# Changes to a minibinder against an Imm6 family immunity protein

The target is an Imm6 family immunity protein from an unclassified Paenibacillus.

Target sequence: MKEWEYTELTGCKVNDWSILPINKKIIFYLGLSEFIVQSFSDNNFFEDARNALDICWRWLETKIPAGDEIYALLDDGTEFGGLFIKMQMDEHEENEARWDCIVDAVSFVNKQAYILEGARYLPAPIENVDEDLIIHFLDRFHSINPENKNIVADFFGYILNTDIYTKEDMVTYFNK

Starting binder: MIRVEEAKGLDPETAIEAIIEALRMMRTGEAAEQGIGFHEQVEILRELMKNIPPDERKELLEMSQ

All structures and binding outcomes here are computer predictions, judged by how a model scores the interface, and none is measured.

Mutant 1. F38H replaces the binder's Phe38 (helix 3), which packs on target Phe84 and Pro125, and M63R replaces Met63 (helix 4), which has no steady contact. The mutant is superior by the score and becomes the baseline. His38 hydrogen-bonds to target Asp104 and the Pro125 backbone, while Arg63 only grazes target Glu79. Histidine's polar ring probably suits this partly polar site, though neither change is tested alone.

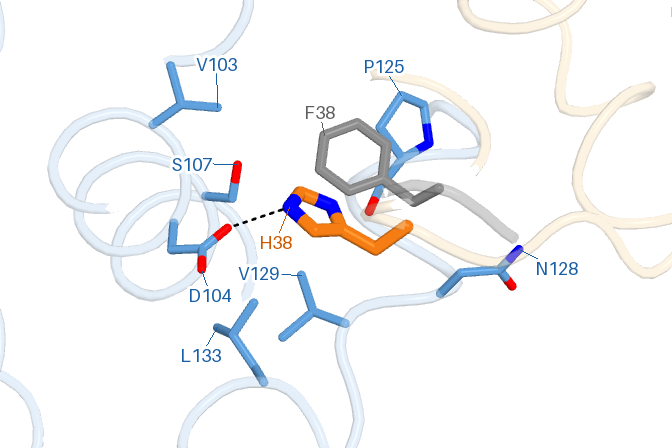
F38H near target Asp104, Pro125 and Asn128, with the old side chain gray, the new one orange and target residues blue. The close-ups each come from a single predicted structure, whose polar contacts are dashed; the discussion ignores those that don't recur across predictions.

Mutant 2. L23M alters Leu23 (helix 1), which rests on target Ile85, and V42E alters Val42 (helix 3), which rests on target Phe84 and Met87. The score is essentially unchanged, and the baseline stays. Met23 adds contact with Phe84, whereas Glu42 loses valine's packing and approaches the like charge of target Asp100. The two effects may cancel.

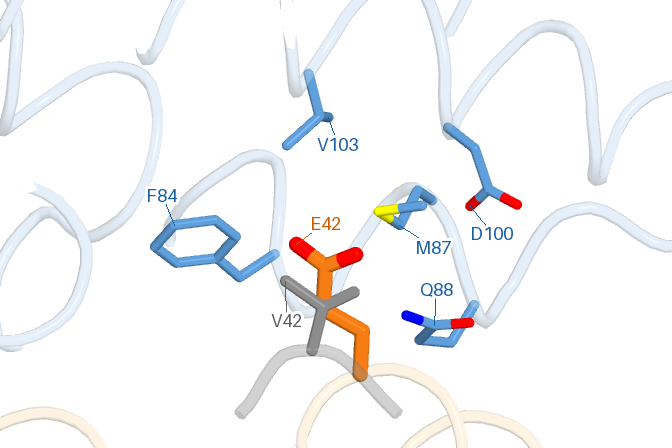
V42E near target Phe84, Met87 and Asp100.

Mutant 3. G37P changes loop residue Gly37, which brushes target Asn128, and P54L changes Pro54 (helix 4), which brushes target Glu91. The modelled interaction gets stronger, and both changes are carried forward. Leu54 packs on target Met89 and Glu91, while Pro37 remains peripheral. Added packing, a stiffer loop or both could be responsible.

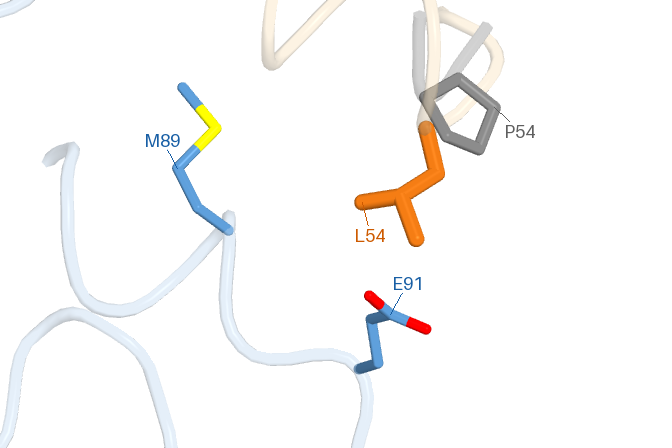
P54L beside target Met89 and Glu91.

Mutant 4. L60D puts an acid in place of Leu60 (helix 4), which lies against target Phe80. The change is predicted to destabilize the complex and is dropped. Asp60 still touches Phe80, but binder Ile19 no longer does. A carboxylate is probably a poor partner for this nonpolar ring.

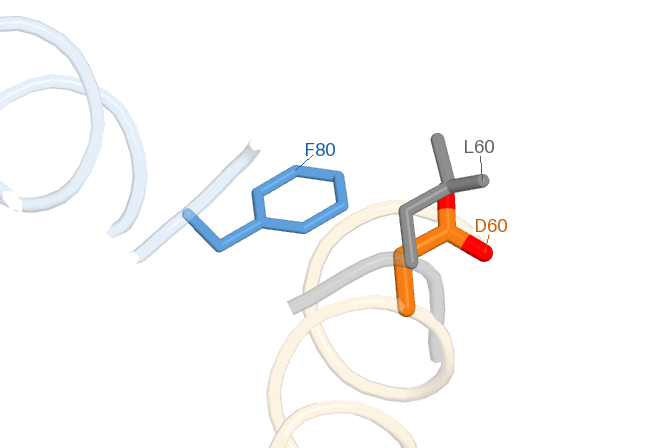
L60D beside target Phe80.

Mutant 5. M26L and R46V are combined. Met26 (helix 1) packs on target Phe84 and Pro125 and forms a backbone hydrogen bond with Ala124. Arg46 (helix 3) packs on target Gln88 and forms salt bridges with Glu96 and Asp100. By the score, the mutant is far inferior. The binder adopts a different pose, with Leu26 on target Glu79 and Val46 on Phe84. Losing the salt bridges or methionine's fit could each unseat it.

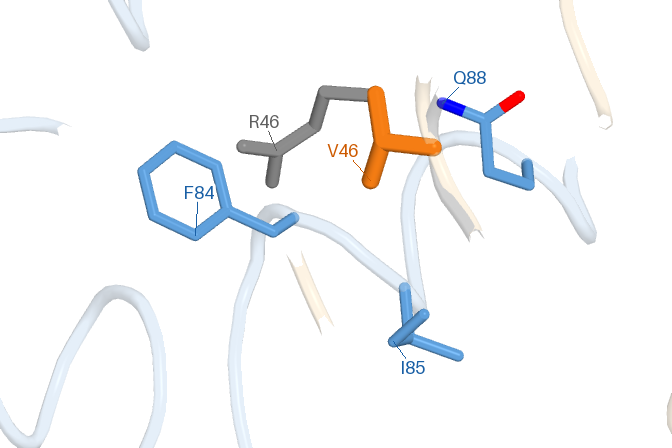
R46V near target Phe84, Ile85 and Gln88, with the old binder laid onto the new pose.

Mutant 6. A22V enlarges Ala22 (helix 1), which has no steady target contact. H38F removes the histidine that bonds to target Asp104 and Pro125 and packs on Val129 and Leu133. The modelled interaction gets much weaker. Phe38 returns to target Phe84 and Pro125 without either hydrogen bond, and binder Gln41 loses target Ala124. Together with mutant 1, this points to His38, although Val22, still out of contact, could disturb the fold.

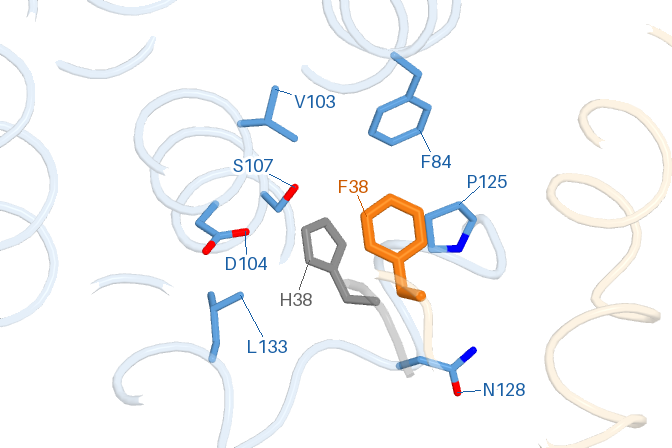
H38F near target Phe84, Asp104 and Pro125.

Mutant 7. L23R places a positive charge in helix 1, where Leu23 now packs on target Glu79 and Ile85. This single change is predicted to stabilize the complex and joins the baseline. Arg23 keeps both contacts, forms a salt bridge with target Asp75 and hydrogen-bonds to the backbone of Thr78, Glu79 and Gly81. Its long stem apparently substitutes for leucine while its tip complements the acidic loop.

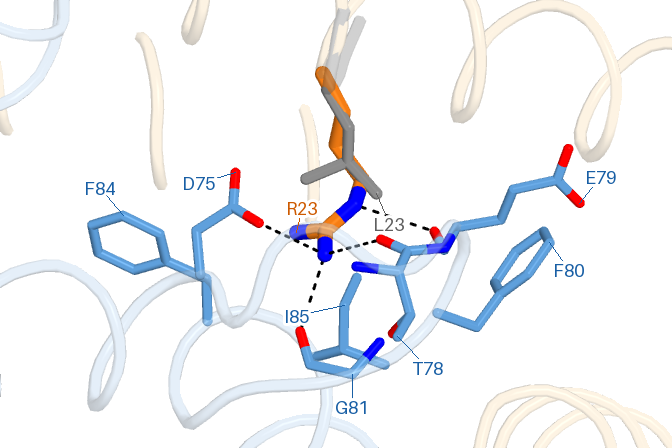
L23R among target Asp75, Thr78, Glu79, Gly81 and Ile85.

Mutant 8. P37D replaces the loop proline that skims target Asn128, and R46Q neutralizes the arginine paired with target Glu96 and Asp100. The result is far inferior by the score. The model cannot place the binder reliably, so no new contacts can be assigned. As in mutant 5, lost salt bridges are a plausible cause, but Asp37 may contribute.

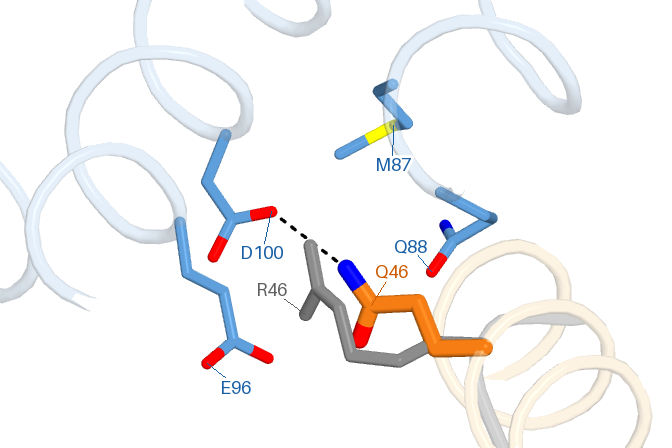
R46Q with target Gln88, Glu96 and Asp100.

Mutant 9. S64W enlarges Ser64 (helix 4), which touches target Phe80 and hydrogen-bonds to its backbone. The modelled interaction weakens, so serine stays. Trp64 packs on target Glu79 and Phe80 but lacks that bond, and binder Met26 loses target Phe84. The extra surface does not seem to compensate.

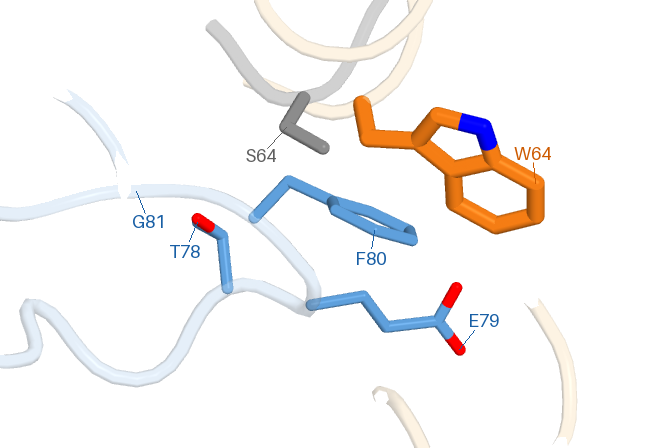
S64W beside target Glu79 and Phe80.

Mutant 10. P37Y and S64Q replace the proline near target Asn128 and the serine bonded to target Phe80. The pair is predicted to destabilize the complex greatly. Tyr37 only skims target Asn128 and Asp130, while Gln64 bonds to the backbone of Glu79 instead of Phe80. Binder Met26 and His38 both lose target Phe84, suggesting that one or both larger residues disturb the central packing.

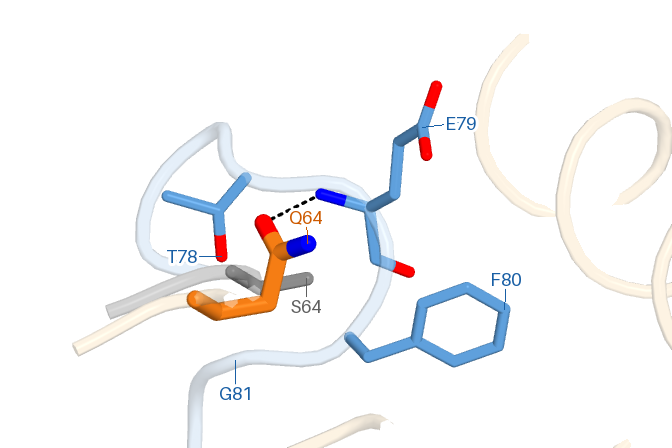
S64Q beside target Thr78, Glu79 and Phe80.

Mutant 11. R57N shortens Arg57 (helix 4), which packs on target Met89 and hydrogen-bonds to the Gln88 backbone. This change alone makes the modelled interaction much weaker. Asn57 hardly reaches Met89, and binder Ile16 and Ile19 lose target Phe80. Arginine's reach probably anchors helix 4 and thereby steadies helix 1.

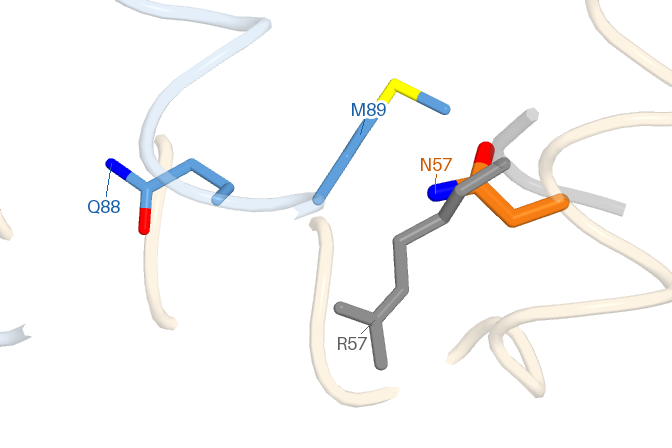
R57N near target Gln88 and Met89.

Mutant 12. R23L removes the arginine bonded to target Asp75 and its loop, and H38Y replaces the histidine bonded to target Asp104, Pro125 and Asn128. The score ranks the mutant far below the baseline. Leu23 retains only target Ile85. Tyr38 bonds to target Asp104 and Ser107 but loses the bonds to Pro125 and Asn128. Undoing mutant 7 likely explains part of the loss, and tyrosine's bulk may add to it.

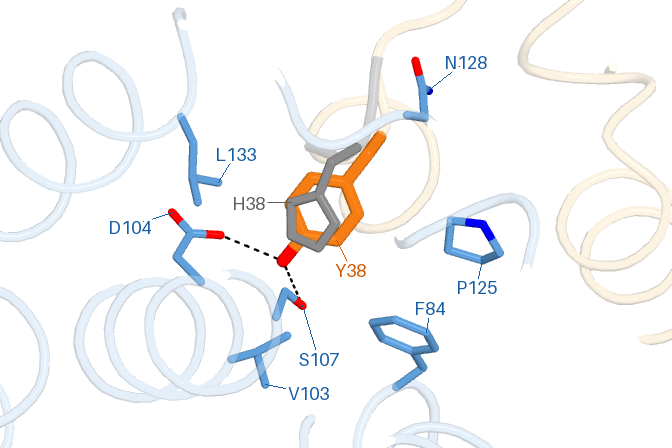
H38Y near target Asp104, Ser107, Pro125 and Asn128.

Mutant 13. R23K exchanges the arginine at target Asp75 for lysine, and L54G removes the side chain lying on target Met89 and Glu91. Predicted stability is about the same, and the baseline is retained. Lys23 preserves the salt bridge and the bonds to target Thr78 and Gly81, while Gly54 makes no steady contact. Either basic residue seems to serve, and Leu54 appears dispensable here.

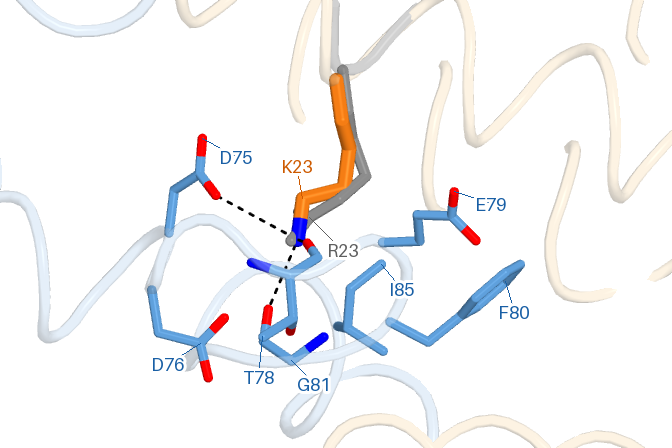
R23K near target Asp75, Thr78 and Gly81.

Mutant 14. I16V (helix 1) and L60M (helix 4) alter two residues that pack on target Phe80. The mutant is inferior by the score. Met60 keeps its contact, but Val16 only grazes the ring, and binder Ile19 and Ile20 lose it. The cluster around Phe80 seems to depend on shape as well as hydrophobicity, though the changes are not separated.

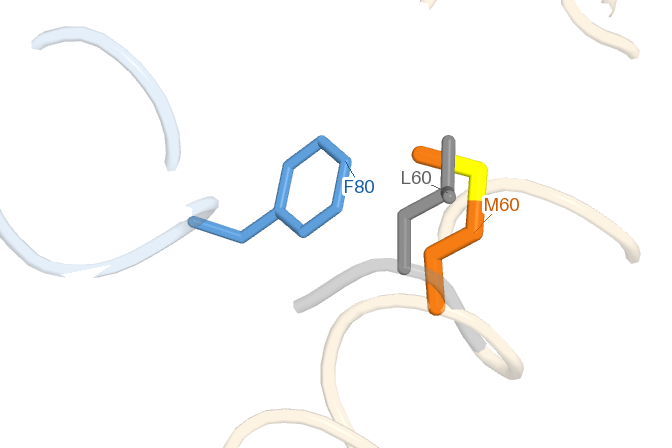
L60M beside target Phe80.

Mutant 15. S64V swaps the serine bonded to the target Phe80 backbone for a small nonpolar residue. The predicted complex is less stable. Val64 makes no steady contact, and binder Leu61 loses target Lys86. Every replacement at position 64 forfeits the Phe80 hydrogen bond, which suggests that serine's hydroxyl matters.

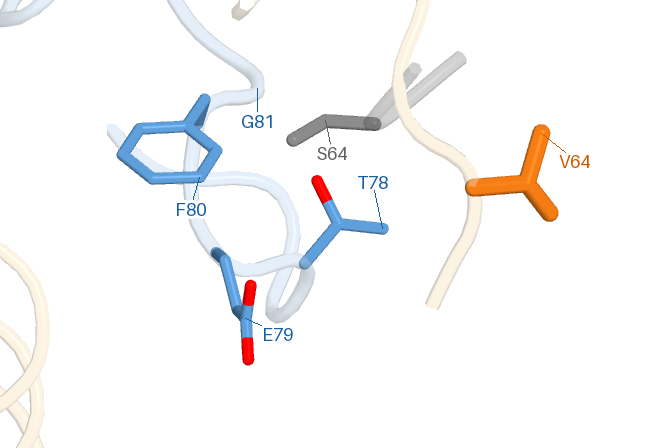
S64V near target Glu79 and Phe80.

Mutant 16. H39Y and L45F enlarge two helix 3 residues, His39 on target His136 and Leu45 on target Phe84. The modelled interaction gets weaker, and neither change is kept. Both rings retain those partners, and Tyr39 adds target Asp132. However, binder Met26, Arg46 and Met49 lose packing on target Phe84, Gln88 and Ile85, respectively, possibly through crowding.

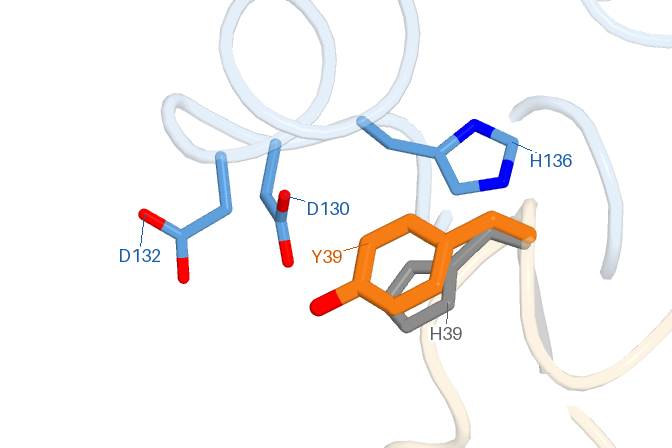
H39Y near target Asp132 and His136.

The best design is mutant 7, which carries L23R, G37P, F38H, P54L and M63R. It is far superior to the start by the score, and its interface is confidently predicted.

Final binder: MIRVEEAKGLDPETAIEAIIEARRMMRTGEAAEQGIPHHEQVEILRELMKNIPLDERKELLERSQ

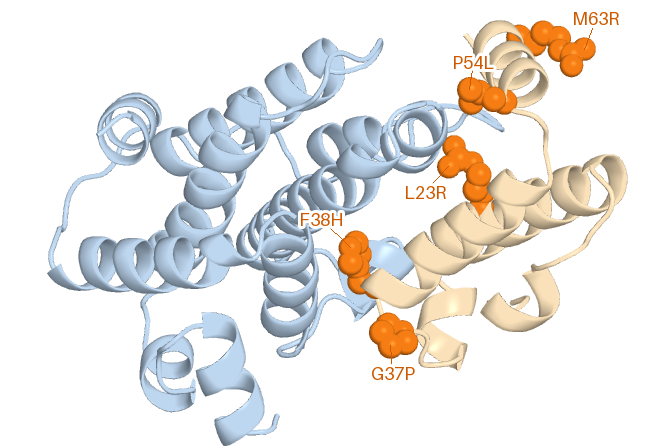
The final complex, with the target pale blue, the binder pale orange and side chains that differ from the start as orange spheres.

The predictions favor a closely fitted nonpolar core bordered by specific polar contacts. Binder Ile16, Ile19, Ile20 and Leu60 surround target Phe80, while binder Met26, Val42 and Leu45 cover target Phe84. Around this core, the model prefers arginine or lysine at binder position 23 for target Asp75 and its loop, the long Arg57 for target Gln88 and Met89, and the small hydroxyl-bearing Ser64 for the Phe80 backbone. Evidence from paired changes also supports binder His38 for target Asp104 and Pro125, and binder Arg46 for target Glu96 and Asp100. Position 54 appears tolerant.

The predictions argue against an acid at position 60, a shorter residue at 57 and larger ones at 64. Less directly, they disfavor removing the charge at 46, using phenylalanine or tyrosine at 38, and adding aromatic bulk at 39 and 45 together.